The target is an antitoxin Xre/MbcA/ParS-like toxin-binding domain-containing protein from Aeromonas.

Target sequence: MPYATYQAATANFLLEALGIPRDPLGAHLWIVAGVSPDILYRLAELMKTDVGTVCQWAGISRSALARKLRIEVPLSISQGARVYGVAQALDVVLLFHRNDAIKAVSWLNRTAWGLGGVAPATLLTTQMGVQAVVELVGRIEHGVCQ

Starting minibinder sequence: PIDLERLFRKFLAEMEEDTGDEGLESVSELDLYLSFRDHFIFTMEDRGEEPTEQDVRNTFKAFLKFVEKNQ

All structures and binding outcomes here came from computed predictions, and none was measured.

The first design changed the binder's L to F at position 7 and H to F at position 39. This variant was predicted to bind the target about as well as the starting sequence. Position 7, in the first helix, had no steady contact with either side chain. At position 39, in the second helix, phenylalanine only grazed the target's S63, as histidine had. The starting sequence remained the template, the best design so far, on which each new design was built and against which it was judged.

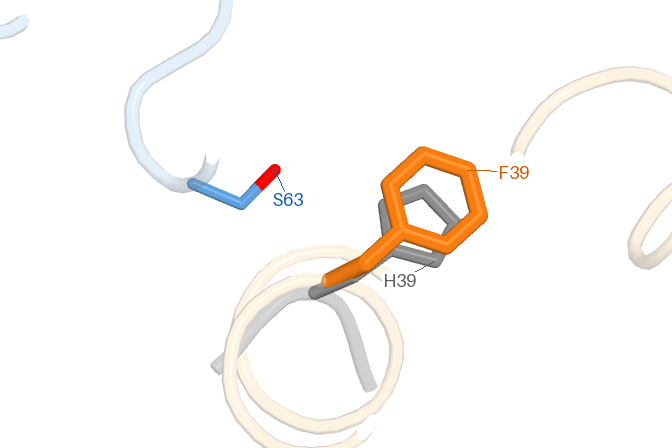
H to F at position 39 is shown near the target's S63, with the old side chain gray, the new one orange and target residues blue. Each close-up shows one of several predicted models, with close polar atoms joined by dashes; a bond that most other predictions lack is treated as absent in the text.

Under P to M at position 1, T to V at position 19 and T to P at position 43, the predicted interface became weaker. Position 1 stayed out of contact, V19 brushed the target's R67 as threonine had, and P43 just reached its R62. The binder's D31 even gained packing against R67, so the contacts did not explain the decline. Proline lacks a backbone NH and may have disturbed the second helix. The changes were dropped.

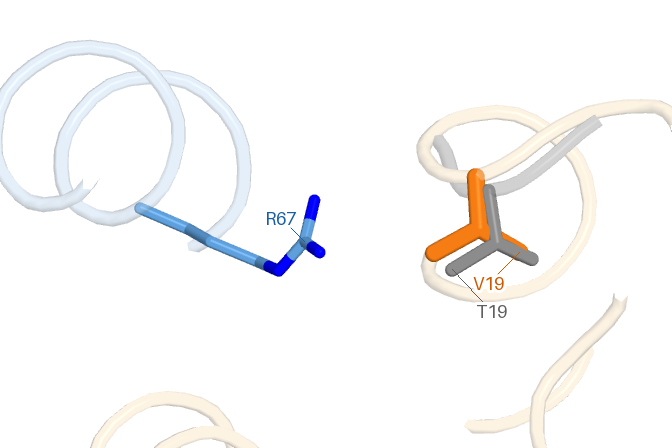
T to V at position 19 is shown beside the target's R67.

The next design combined M to F at position 15, D to S at position 31 and D to A at position 46, and was a large predicted regression from the template. It could not be placed on the target with confidence. In the template, M15 rested against the target's R67, D31 formed salt bridges with its R67 and R70, and D46 paired with its R62. Removing negative charge opposite these arginines was a plausible cause.

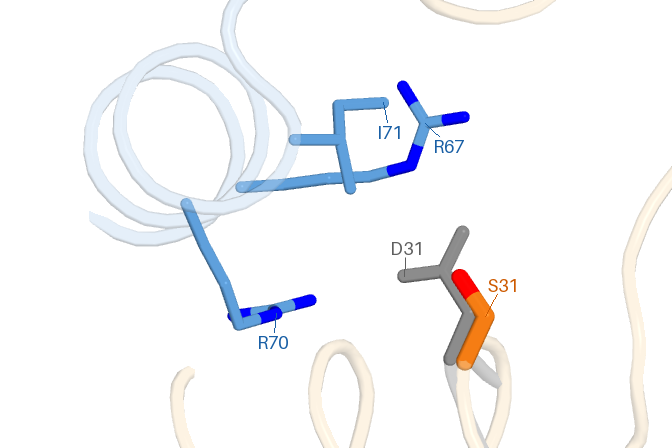
D to S at position 31 is shown with the target's R67, R70 and I71.

The variant with E to M at position 17, D to Q at position 31 and D to S at position 46 was predicted to bind far worse. Again no reliable bound arrangement emerged. Besides the acids at 31 and 46, it gave up E17, which had hydrogen bonded to the target's S78 and formed a salt bridge with its R82. Glutamine and serine can hydrogen bond, but neither offsets an arginine's charge. The template stood.

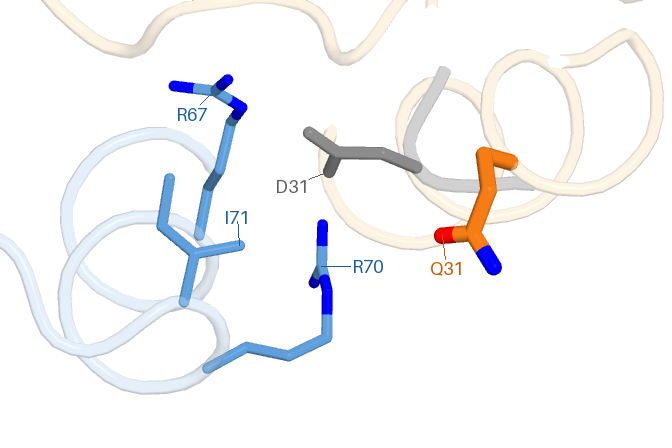
D to Q at position 31, laid onto the template's pose, is shown with the target's R67, R70 and I71.

With E to D at position 17 and E to K at position 50, the modelled interface grew stronger. The shorter acid kept the salt bridge to the target's R82 and made a backbone hydrogen bond with S76, where glutamate had bonded to S78. K50, in a loop, had no lasting contact, like the residue it replaced. Elsewhere the binder's D31 gained packing on R67, while its F42 lost a backbone hydrogen bond to R62. Position 17 seemed the likelier source of the gain, though it was not tested alone. Both changes entered the template.

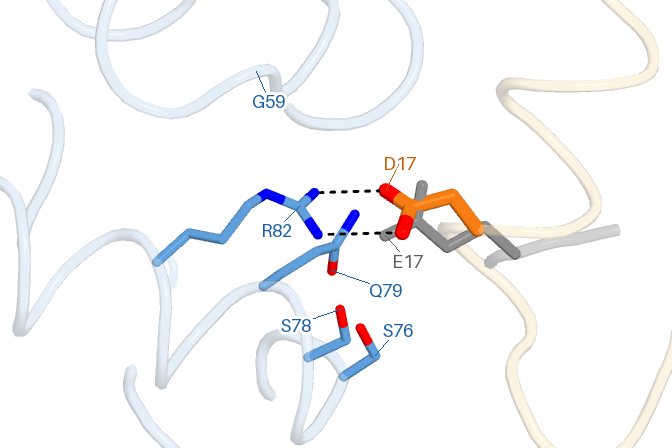
E to D at position 17 is shown among the target's G59, S76, S78, Q79 and R82.

A design carrying L to F at position 7, E to D at position 14 and H to F at position 39 was a predicted improvement on the template. D14 kept the hydrogen bond to the target's S61 but not glutamate's packing against it. F39 now lay against both S61 and S63, while F7 stayed out of contact. The same phenylalanines had made no clear difference earlier, so the shorter acid may have left room for the ring at 39. The template had also changed in between, however, so D14 could not take sole credit. All three changes were carried forward.

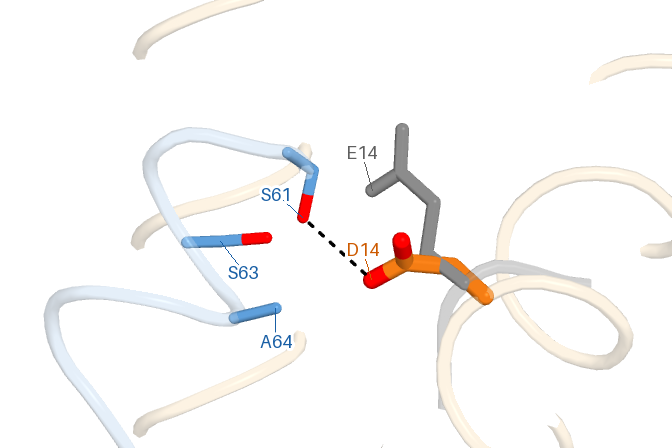
E to D at position 14 is shown with the target's S61, S63 and A64.

The variant with T to S at position 19 and L to M at position 34 was expected to bind much worse. Serine lost threonine's glancing contact with the target's R67, and methionine packed against R70 as leucine had. These small differences did not account for so large a drop. Neither change was kept.

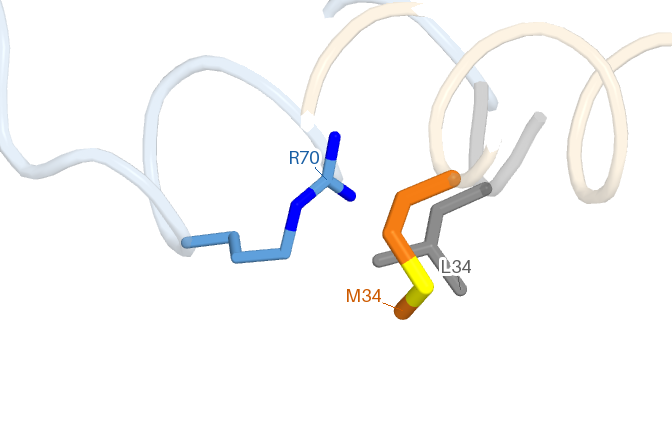
L to M at position 34 is shown beside the target's R70.

Under L to M at position 4, L to E at position 24 and E to G at position 45, the computed interface weakened. None of these positions had steady target contact before or after, yet the interface rearranged. The binder's D21 reached the target's S76 and the backbone of I77, and its E22 paired with R67. Meanwhile D14 and D17 lost their hydrogen bonds to the target's S61 and S78, and F39 came off S63. The changes may have acted through the binder's fold, since glycine, for example, tends to loosen a helix. They were discarded.

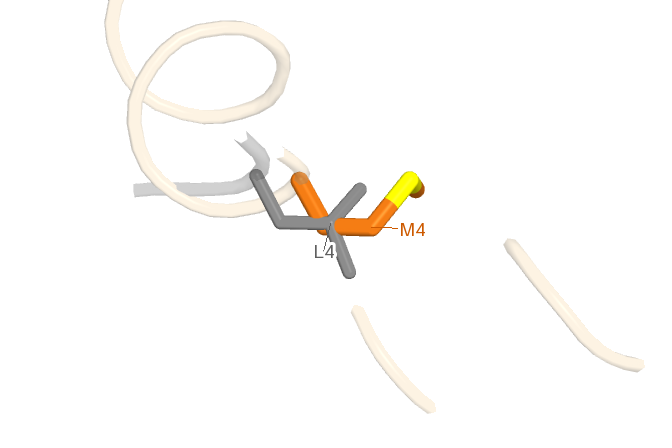
L to M at position 4 is shown, with no target residue near enough to draw.

Changing L to Y at position 34, F to D at position 39 and D to R at position 46 brought a steep predicted regression. The model found no dependable placement for the binder. The design replaced the side chains that had packed against the target's R70, S61 and S63, and put a positive charge where aspartate had paired with its R62. Repulsion was plausible but was not isolated. The template was retained.

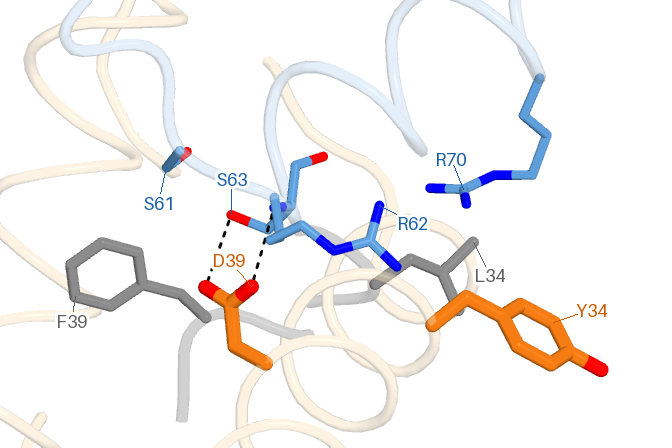
F to D at position 39 and L to Y at position 34 are shown with the target's S61, R62, S63 and R70.

The variant with D to T at position 17 and F to N at position 39 was predicted to bind far more weakly. In the template, D17 engaged the target's S76, S78 and R82, whereas the short, neutral threonine held none of them. N39 packed against and hydrogen bonded to S63 but no longer covered S61. The binder's D14 also lost its bond to S61, and its D18 lost packing and a backbone hydrogen bond with K68. The first helix appeared to have loosened its grip, and the design was set aside.

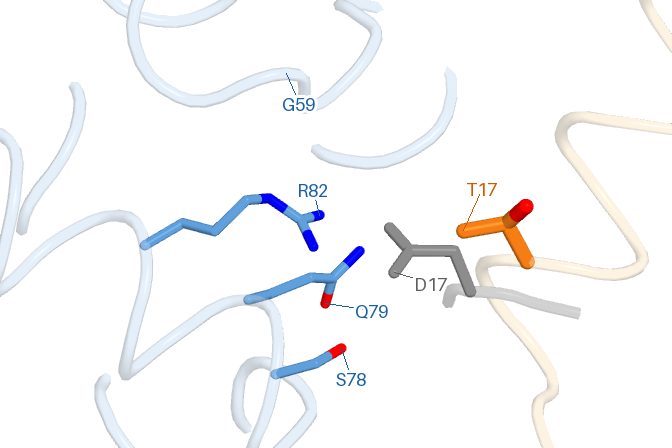
D to T at position 17 is shown with the target's G59, S78, Q79 and R82.

Under D to M at position 14 and F to Q at position 42, the predicted interface became much weaker. The binding geometry was too uncertain to read contacts from. Methionine could not be expected to replace aspartate's hydrogen bond to the target's S61, and glutamine lacked the flat ring that had lain against R62 and S63. Either loss might have mattered, and both changes were rejected.

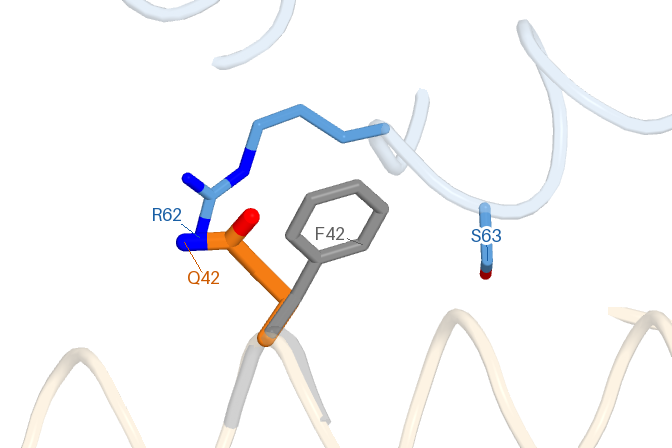
F to Q at position 42, laid onto the template's pose, is shown with the target's R62 and S63.

The design with M to F at position 15 and L to F at position 34 was a predicted step back from the template. F15 only skimmed the target's R67, where methionine had packed, and the binder's D17 lost its hydrogen bond to S78. F34 still lay against R70. A flexible methionine perhaps fitted along the arginine better than a rigid ring. The template did not change.

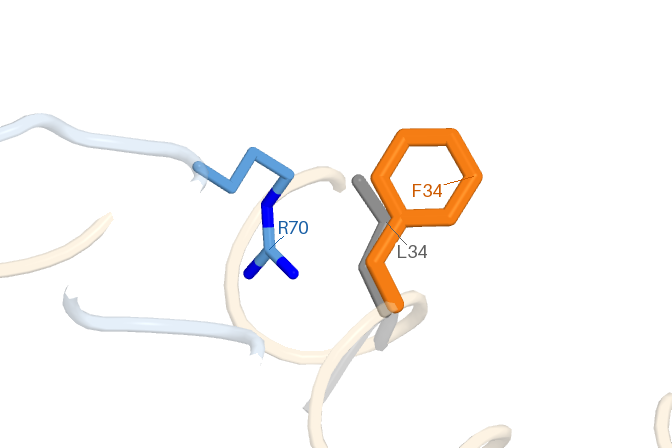
L to F at position 34 is shown beside the target's R70.

The variant with L to G at position 34, D to N at position 38 and F to L at position 42 was computed to bind far worse. It had no trustworthy docked position. In the template these residues lined one face of the second helix: L34 packed on the target's R70, D38 paired with R70 and touched S63, and F42 covered R62 and S63. The design removed both bulk and charge from that face and was not kept.

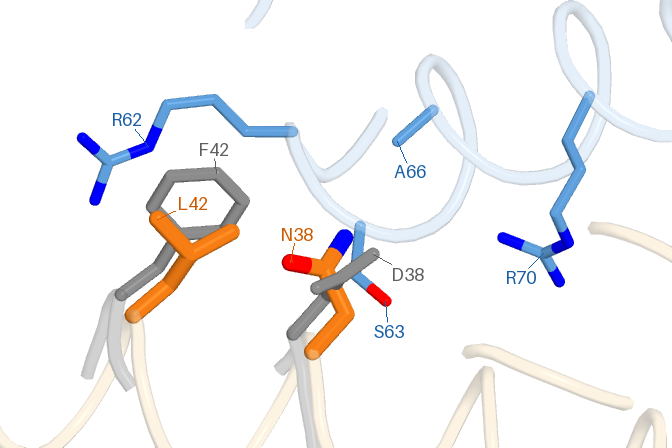
F to L at position 42 and D to N at position 38 are shown with the target's R62, S63, A66 and R70.

With L to D at position 34, S to I at position 35 and D to W at position 46, the modelled interface was weaker. The binder also shifted on the target. Positions 34 and 35 gave up their packing and hydrogen bond with the target's R70. Instead, D34 made a backbone hydrogen bond with S63, and I35 packed on S63 and A64. W46 merely brushed T122, with no salt bridge to R62. The binder's D38 replaced D14 as the partner of S61, and its V27 replaced M15 against R67. These new contacts apparently did not repay the losses, and the template stayed.

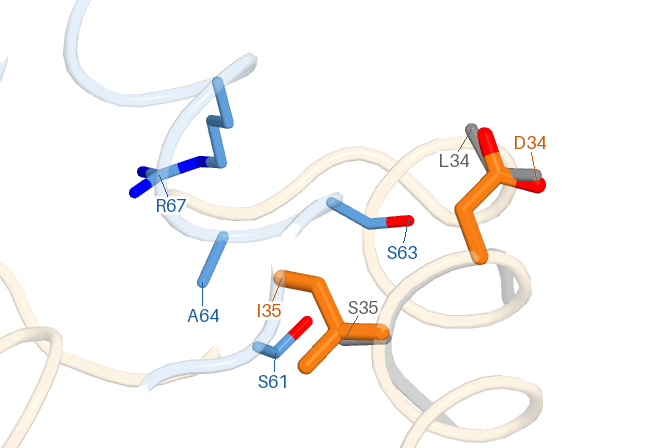
S to I at position 35 and L to D at position 34 are shown with the target's S61, S63, A64 and R67, with the old binder laid onto the new pose.

Changing F to R at position 42 and D to M at position 46 was a major predicted regression. No convincing complex was obtained. Both original residues had met the target's R62, one by packing and one through a salt bridge. Adding a positive charge while removing the negative one probably made this patch unwelcoming to an arginine. The changes were dropped.

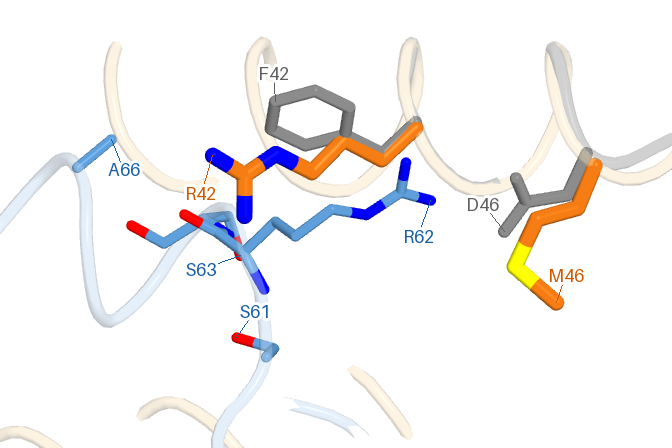
F to R at position 42 and D to M at position 46, laid onto the template's pose, are shown with the target's S61, R62, S63 and A66.

The variant with D to Q at position 17, L to W at position 34 and D to S at position 38 was expected to bind much worse. Q17 only grazed the target's G59, S76 and R82, without aspartate's hydrogen bonds or salt bridge. S38 still touched S63 but lost the pairing with R70. W34 kept packing on R70, and the binder's D14 gained a hydrogen bond to S63. Neutral polar groups seemed poor substitutes for the acids, and the template was retained.

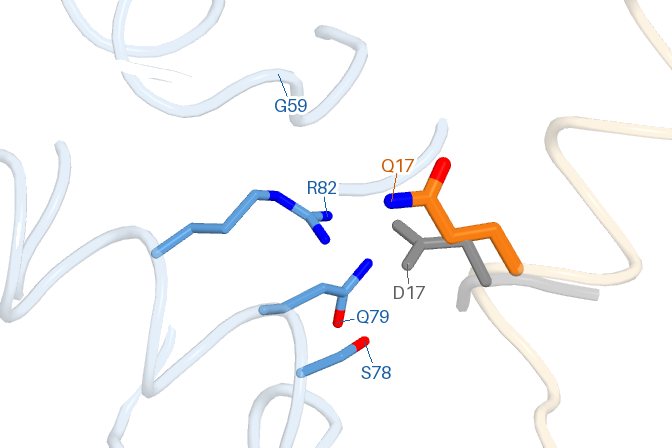
D to Q at position 17 is shown with the target's G59, S78, Q79 and R82.

Under V to D at position 27, D to Q at position 38 and F to W at position 42, the predicted interface weakened sharply. The binder's placement was unresolved. V27, in a loop, had only just touched the target's R67. An acid there did not rescue a design that lacked the charge of D38 opposite R70 and carried a larger ring at the R62 and S63 site. None of the changes was adopted.

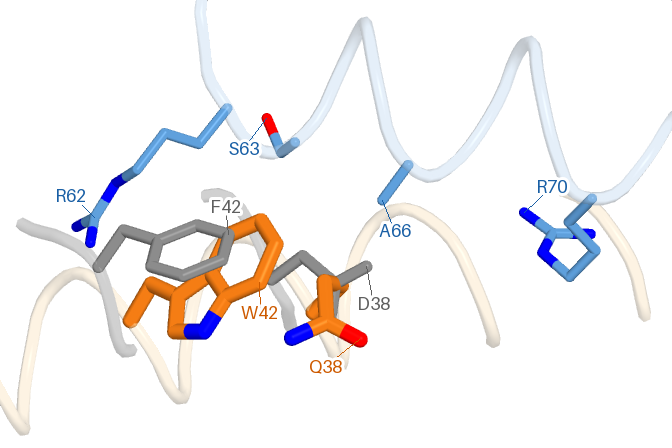
F to W at position 42 and D to Q at position 38 are shown with the target's R62, S63, A66 and R70.

A design with D to T at position 14, L to R at position 34 and F to D at position 42 fell far below the template in prediction. It gave no credible bound structure. It altered the hydrogen bond partner of the target's S61, put a positive charge where leucine had packed on R70, and removed the ring beside R62. Although an acid might seem to suit R62, this combination was discarded too.

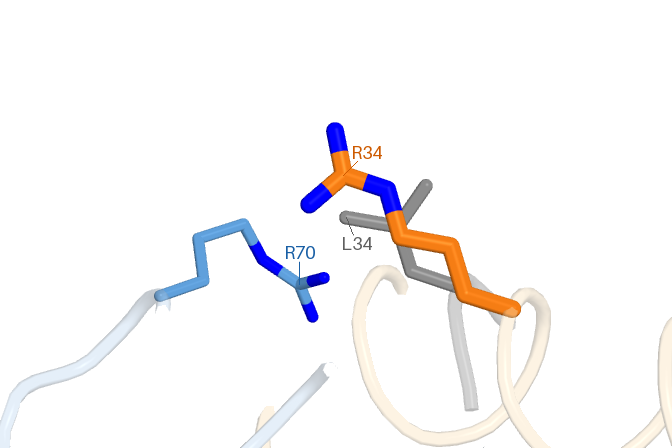
L to R at position 34 is shown beside the target's R70.

The variant with D to Y at position 14 and F to K at position 42 was predicted to bind far worse. Its pose could not be assigned reliably. Tyrosine was much bulkier than the aspartate that had bonded to the target's S61, and lysine brought a like charge to where phenylalanine had covered R62. Crowding and repulsion were both possible, and the template stood.

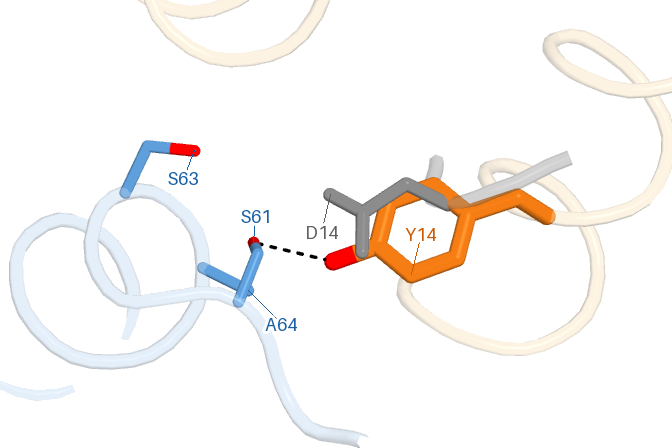
D to Y at position 14 is shown with the target's S61, S63 and A64.

The best design overall was therefore the template from the sixth design, carrying F7, D14, D17, F39 and K50. It had a confidently modelled interface and was predicted to bind far better than the starting sequence.

Final sequence: PIDLERFFRKFLADMEDDTGDEGLESVSELDLYLSFRDFFIFTMEDRGEKPTEQDVRNTFKAFLKFVEKNQ

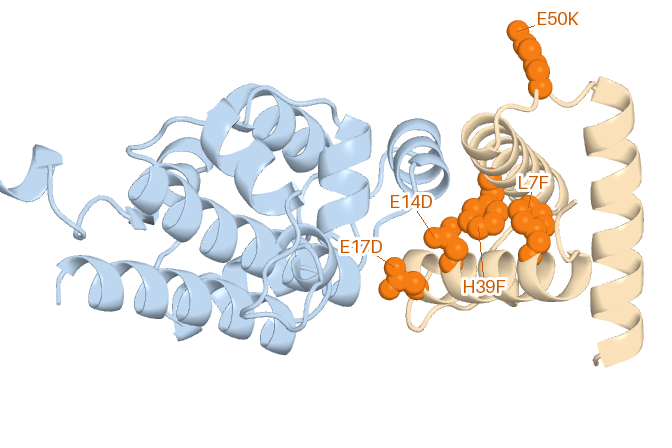
The whole final complex is shown with the target pale blue, the binder pale orange and the side chains that differ from the start as orange spheres.

The predictions favored a binder whose two helices presented acids to the target's positively charged surface. On the first helix, D17 met the target's R82, S76 and S78, and D18 met its R67, K68 and Q79, although D18 was never varied. On the second, D31 paired with the target's R67 and R70, D38 with R70, and D46 with R62. The binder's D14 and S35 added hydrogen bonds to S61 and R70. At positions 14 and 17, the best design used aspartate rather than the longer glutamate.

Between the charges, the predictions favored nonpolar side chains of a particular shape: M15 against the target's R67, L34 against R70, F39 over S61 and S63, and F42 over R62 and S63. Every design that replaced L34 or F42 fared worse, even with a similar residue. The predictions also went against designs that neutralized the interface acids, placed positive charges opposite the target's arginines, or put proline or glycine into the second helix. Because changes always came in groups, these preferences were inferences from recurring patterns, and no single residue was shown to be essential.